Scientist: The starting design is a nanobody against a thioredoxin from Chlamydiota, with residues numbered sequentially along each chain.

Target: MSEFIKEILEDDFDKETRQGTMLIDFFADWCGPCRQLTPILEEVAKEVKEVNFIKINIDAAQTVAARLEITSIPTLVLLKDGKEVDRVVGLIEADDLKTFLAKA

Nanobody: QVQLQESGGGLVQPGGSLRLSCAASGSTSNIEYMGWYRQAPGKQREPVAISSTVDPPYYAEPVKGRFTISRDNAQNKVYLQMNSLKPEDTAVYYCWLKRRGQLFGSWGQGTQVTVSS

How does it sit?

Colleague: Every structure and outcome here is computed, and no binder has been made or tested. The nanobody surrounds the target's Trp30 with Tyr33 from CDR1, Ile50 and Tyr58 from CDR2, Trp96 and Lys98 from CDR3, and framework Pro47. Framework Tyr37 hydrogen-bonds to the target's Trp30 and Asp59. In CDR3, Leu103 lies against the target's Ile58, Ile70, Thr71 and Ser72, while Phe104 meets its Gln62 and Ala65.

Scientist: With that as the reference, how well does it bind after Y58I?

Colleague: Probably less well. The binder's Tyr58 rests against the target's Asp29 and Trp30, and with isoleucine no reliable pose emerges. A short, branched side chain may be unable to replace the ring's broad face.

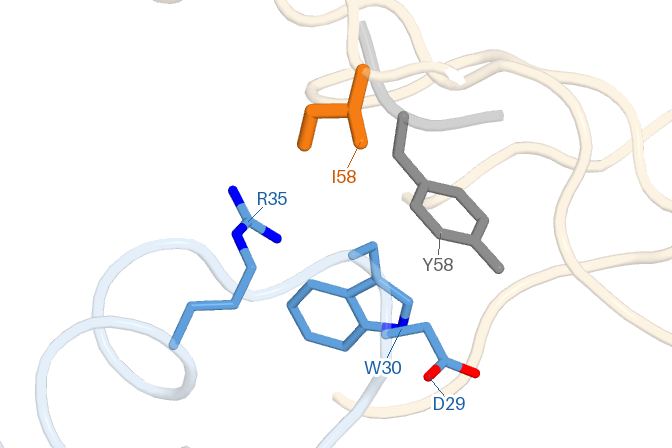
Y58I near target Asp29, Trp30 and Arg35, with the old side chain gray, the new one orange and target residues blue. Throughout, dashed lines are the polar contacts of just the one model drawn; some don't hold up in repeat predictions, and the text doesn't count them.

Scientist: What is the impact of D55E, R100D and Q102G together?

Colleague: Negligible, most likely, so the reference stays. In CDR2, Asp55 only grazes the target's Gly32 and Pro33, whereas the longer glutamate hydrogen-bonds to Gly32's backbone and forms a salt bridge with Arg35. In CDR3, position 100 stays clear of the target and 102 still just brushes its Thr71. The binder's Lys98 slips off Trp30, so gains and losses may cancel.

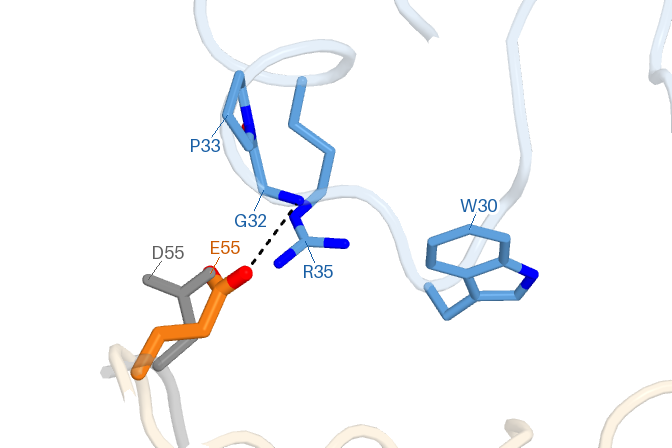
D55E near target Trp30, Gly32, Pro33 and Arg35.

Scientist: How does D55T compare with the reference?

Colleague: It probably matches it, and is not kept. Threonine only skims the target's Pro33, and the binder's Lys98 again leaves Trp30. Neither that contact nor aspartate's charge seems to contribute much.

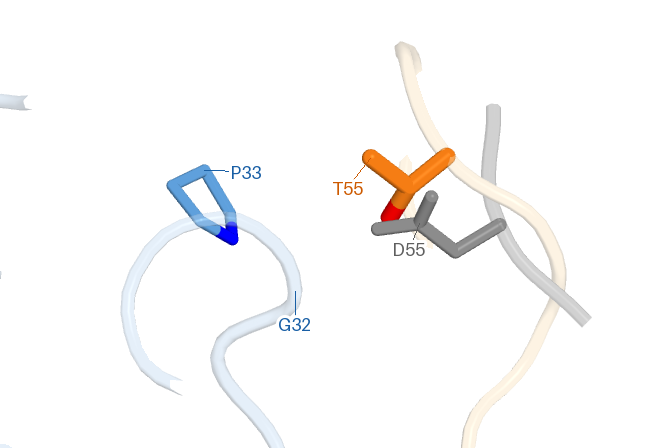
D55T near target Gly32 and Pro33.

Scientist: What does Y33I do to complex formation?

Colleague: It is predicted to leave it about the same. Isoleucine takes over tyrosine's packing against the target's Trp30. The binder's Tyr37 loses its hydrogen bonds, while Pro47 picks up the target's Asp29 and Tyr58 its Arg35. That looks like an even trade, and Tyr33 stays.

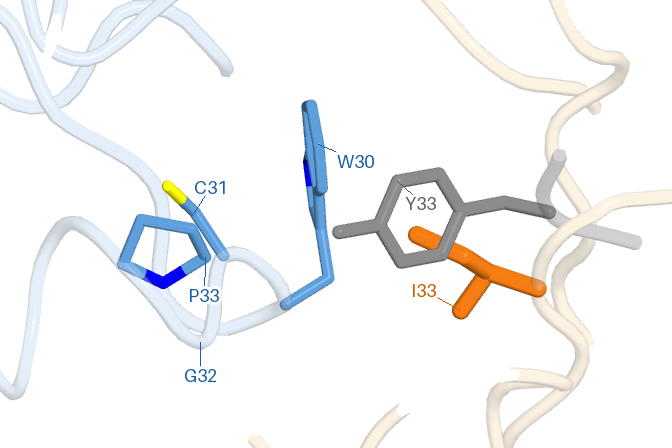
Y33I near target Trp30, Cys31, Gly32 and Pro33.

Scientist: How does the variant with W96I, L103N and F104I bind?

Colleague: Far more weakly than the reference, by prediction, with no dependable pose. CDR3 gives up a large ring against the target's Trp30, a nonpolar side chain against Ile58 and Ile70, and another ring by Gln62. Lost hydrophobic packing is a plausible cause, though no substitution can be singled out.

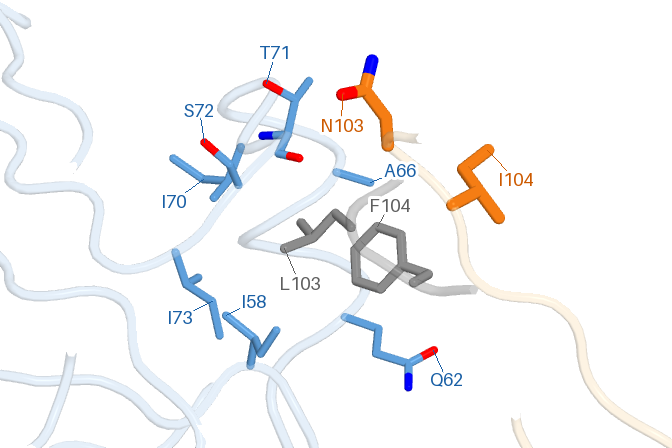
L103N and F104I, laid onto the earlier pose, near target Ile58, Gln62, Ile70 and Thr71.

Scientist: After Y33G, Y58F and F104N, how well does it bind?

Colleague: Probably far less well, and its placement becomes uncertain. Glycine removes a side chain from the target's Trp30, phenylalanine drops a hydroxyl near Asp29, and asparagine replaces the ring by Gln62 and Ala65. Their effects can't be separated.

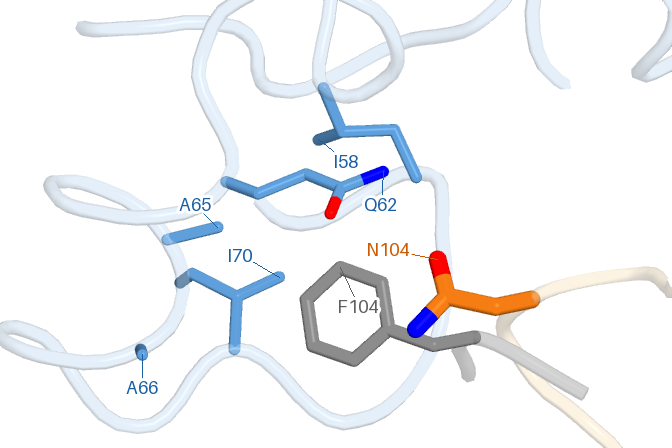
F104N near target Ile58, Gln62, Ala65 and Ile70.

Scientist: What is the effect of Y33F, I50L and F104L?

Colleague: Strongly negative, most likely. All are conservative swaps, the first two against the target's Trp30 and the last by Gln62, yet no convincing pose remains. Shape may matter here as well as hydrophobicity.

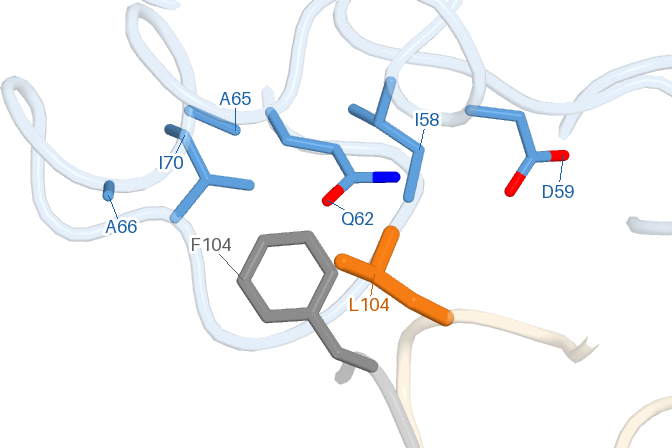
F104L near target Ile58, Gln62, Ala65 and Ile70.

Scientist: How does I50Q measure up?

Colleague: It probably underperforms the reference. The binder's Ile50 touches the target's Trp30, and with glutamine the complex has no clear arrangement. A polar amide presumably suits that spot beside the indole ring less than a compact hydrocarbon does.

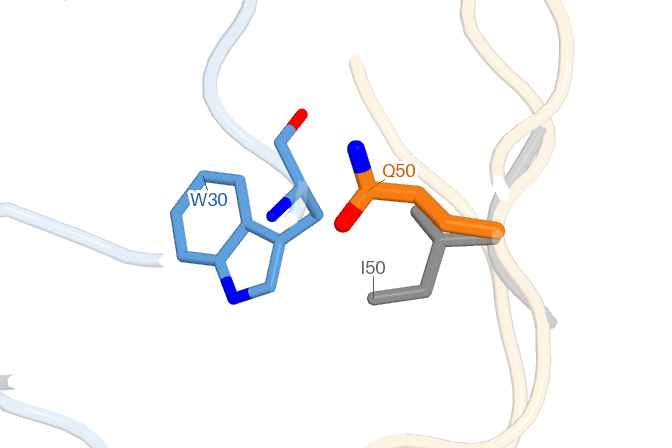
I50Q, laid onto the earlier pose, near target Trp30.

Scientist: What do Y33S, Y58S and L103F do to complex formation?

Colleague: It is predicted to be strongly disfavoured, with no trustworthy pose. The serines strip aromatic rings from around the target's Trp30, and phenylalanine adds bulk by Ile58 and Ile70. Either lost packing or crowding could be responsible. The starting design remains the reference.

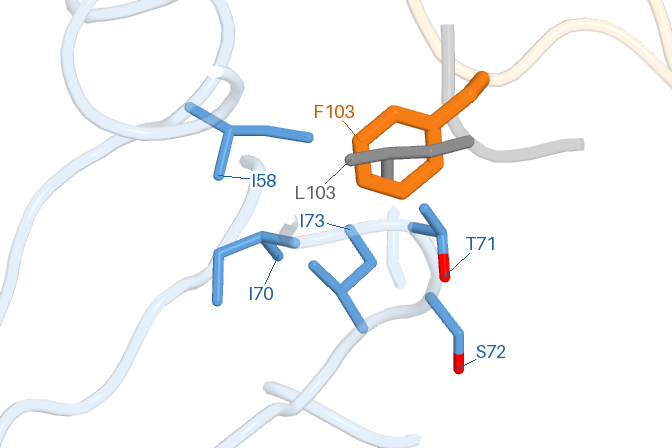
L103F near target Ile58, Ile70, Thr71 and Ser72.

Scientist: How does the K98L variant bind?

Colleague: It is expected to bind more tightly, and becomes the reference. Both side chains lie against the target's Trp30, so the contacts alone don't explain the gain. Leucine may help by removing a charge from a largely nonpolar neighbourhood.

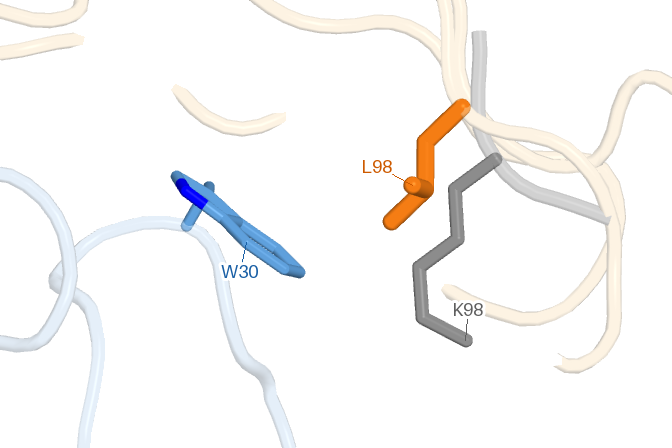
K98L near target Trp30.

Scientist: With Leu98 in place, how well does it bind after F104L?

Colleague: Probably less well. In the reference, the binder's Phe104 leans on the target's Ile58 and Gln62. Leucine loses both and merely brushes Thr71, apparently gaining nothing in compensation.

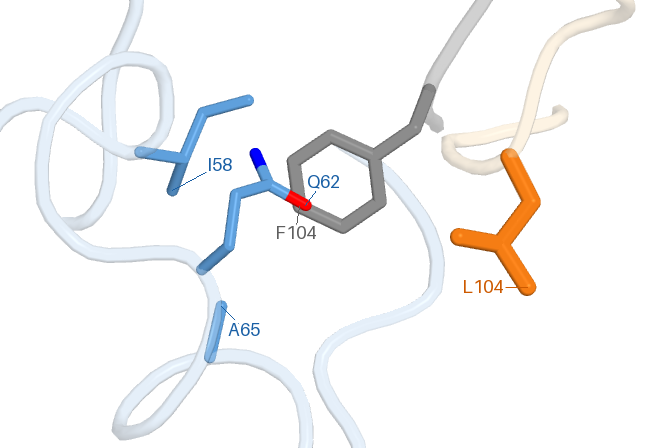
F104L near target Ile58, Gln62 and Ala65.

Scientist: What is the impact of Y33S alone?

Colleague: Strongly negative, most likely. The binder's Tyr33 covers part of the target's Trp30, but serine makes no lasting contact. Since isoleucine was tolerated earlier, this position seems to need enough side chain to reach the indole, aromatic or not.

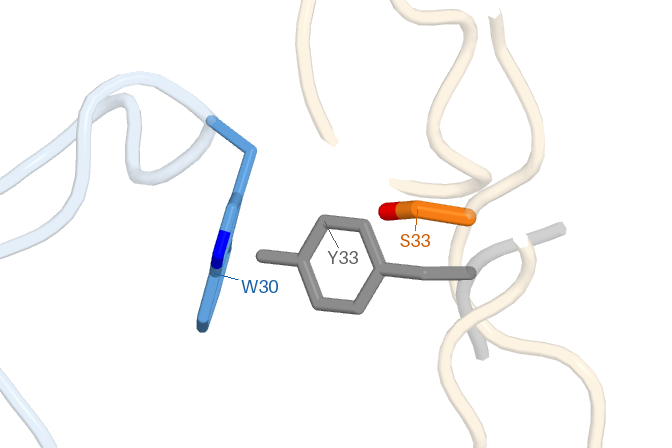
Y33S near target Trp30.

Scientist: How does Y33R compare with the reference?

Colleague: It probably outperforms it, and is carried forward with Leu98. Arginine keeps tyrosine's packing against the target's Trp30. Its long chain and flat, positive tip can suit an indole through a cation–π interaction, though that explanation is an inference.

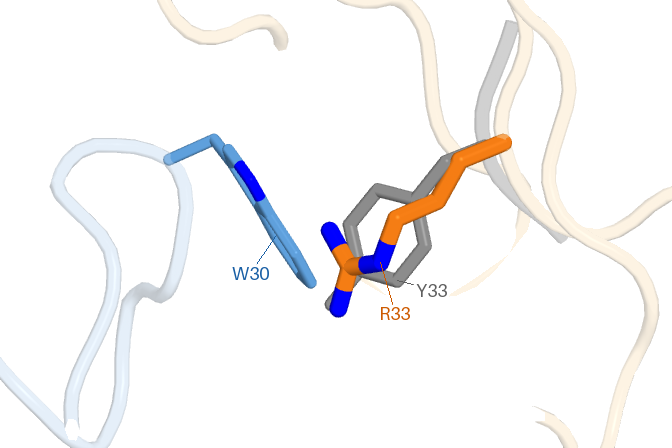
Y33R near target Trp30.

Scientist: What do I50V, W96I and L103S do to complex formation?

Colleague: It is predicted to be strongly disfavoured, and the binder finds no settled position. Every side chain shrinks: the first two against the target's Trp30, the last against Ile58 and the loop from Ile70 to Ile73. Both patches presumably lose packing, in unknown shares.

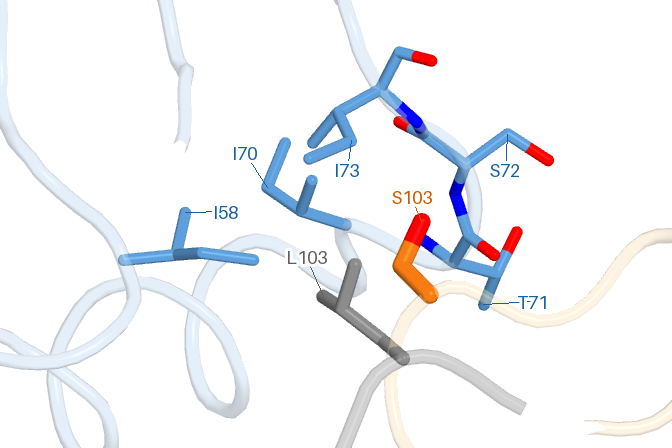
L103S near target Ile58 and Ile70 through Ile73.

Scientist: How does the variant with D55E, Q102S and F104P bind?

Colleague: Far more tightly, by prediction, and all three substitutions join the reference. Where Asp55 only grazed the target, Glu55 hydrogen-bonds to Gly32's backbone. Ser102 forms a backbone-to-backbone hydrogen bond with the target's Thr71, which Gln102 did not. Pro104 gives up phenylalanine's packing on Ile58, Gln62 and Ala65, and hardly reaches Gln62.

Elsewhere, the binder's Arg33 gains a hydrogen bond to Trp30's backbone, Leu103 reaches Trp30, and Pro47 meets Asp59. Proline may shape CDR3 for a closer fit, offsetting the lost ring as leucine could not, but the credit belongs to the set.

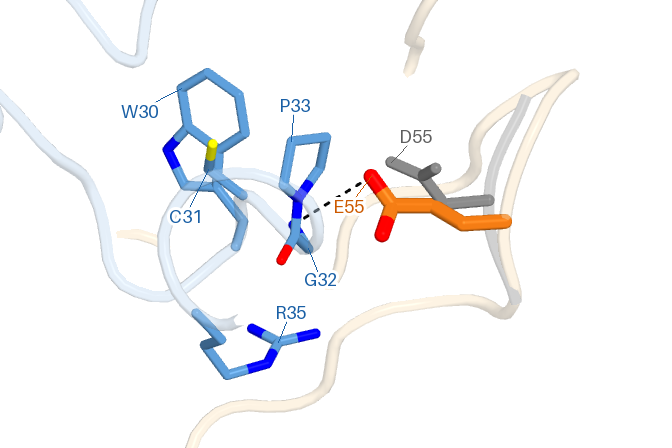
D55E near target Trp30, Gly32, Pro33 and Arg35.

Scientist: After L98P, how well does it bind?

Colleague: Probably far less well. The binder's Leu98 sits against the target's Trp30, and proline leaves no credible pose. It restricts the backbone and lacks an amide hydrogen, which could distort this part of CDR3.

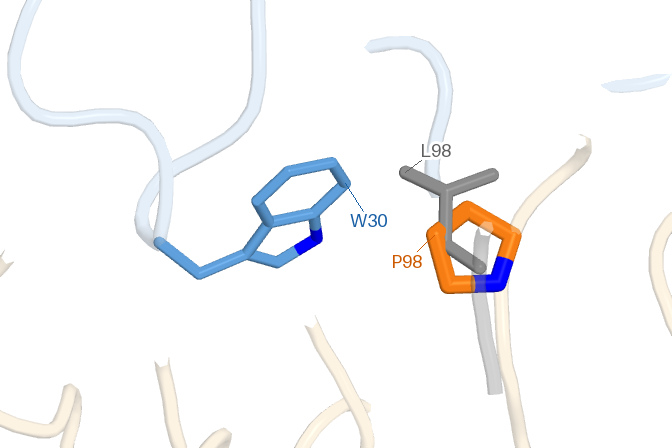
L98P, laid onto the earlier pose, near target Trp30.

Scientist: And the effect of L98V?

Colleague: Negligible, most likely, so Leu98 stays. The shorter valine loses steady contact with the target's Trp30 at no evident cost. That suggests being uncharged and accommodating the backbone matter more here than touching the indole.

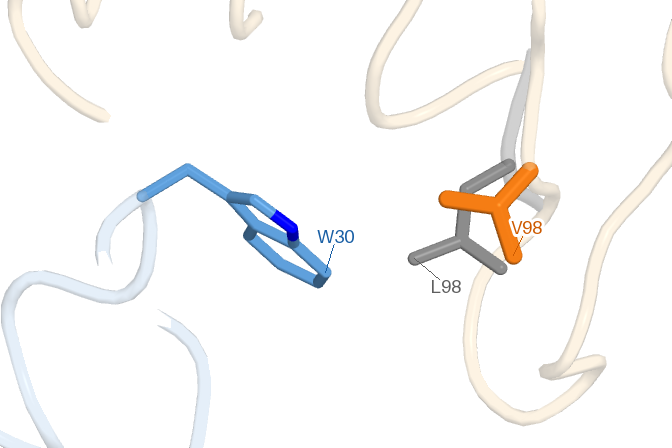
L98V near target Trp30.

Scientist: How do Y58R, L98P and S102A together compare with the reference?

Colleague: They probably underperform it by a wide margin, with no well-defined pose. Arginine replaces the ring against the target's Asp29 and Trp30, and alanine alters the residue whose backbone pairs with Thr71. L98P was already very damaging alone, so this says little about the other two.

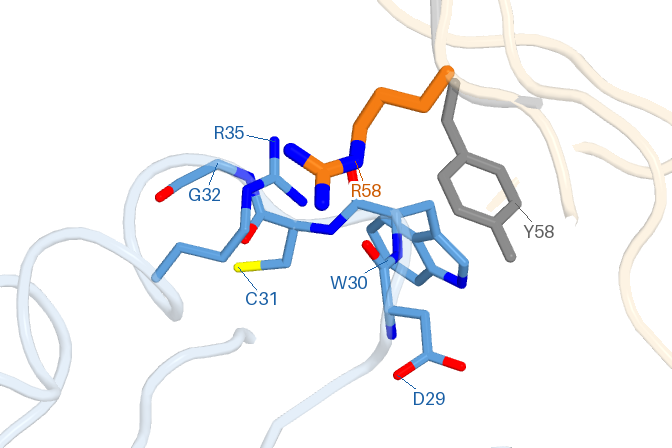
Y58R, laid onto the earlier pose, near target Asp29, Trp30 and Arg35.

Scientist: Which design is best overall?

Colleague: The one carrying Y33R, D55E, K98L, Q102S and F104P. It is predicted to bind far better than the start, with a confidently modelled interface.

Final design: QVQLQESGGGLVQPGGSLRLSCAASGSTSNIERMGWYRQAPGKQREPVAISSTVEPPYYAEPVKGRFTISRDNAQNKVYLQMNSLKPEDTAVYYCWLLRRGSLPGSWGQGTQVTVSS

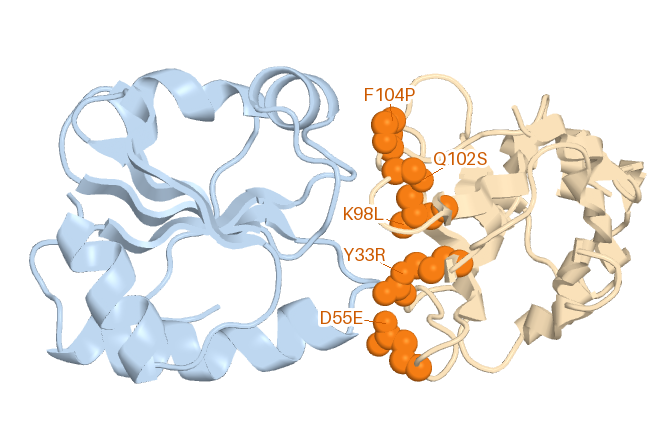
The final complex, with the target pale blue, the binder pale orange and side chains that differ from the start as orange spheres.

Scientist: So what does this target want from a binder?

Colleague: The predictions favor enclosing its Trp30. On the binder, that means a side chain with reach at 33, arginine doing best, along with Ile50, Tyr58, Trp96 and Pro47, and an uncharged aliphatic residue such as leucine or valine at 98. Tyr37 adds hydrogen bonds to the target's Trp30 and Asp59.

They also favor a snug CDR3 along the target's Ile70 to Ile73 loop, with Leu103 supplying nonpolar packing and the backbones of Ser102 and Leu103 hydrogen-bonding to Thr71. Glu55, which reaches the target's Gly32, is favored as a set with Ser102 and Pro104.

They count against serine at 33, glutamine at 50, isoleucine at 58, proline at 98 and leucine at 104, and against shrinking several of the binder's nonpolar contact residues at once.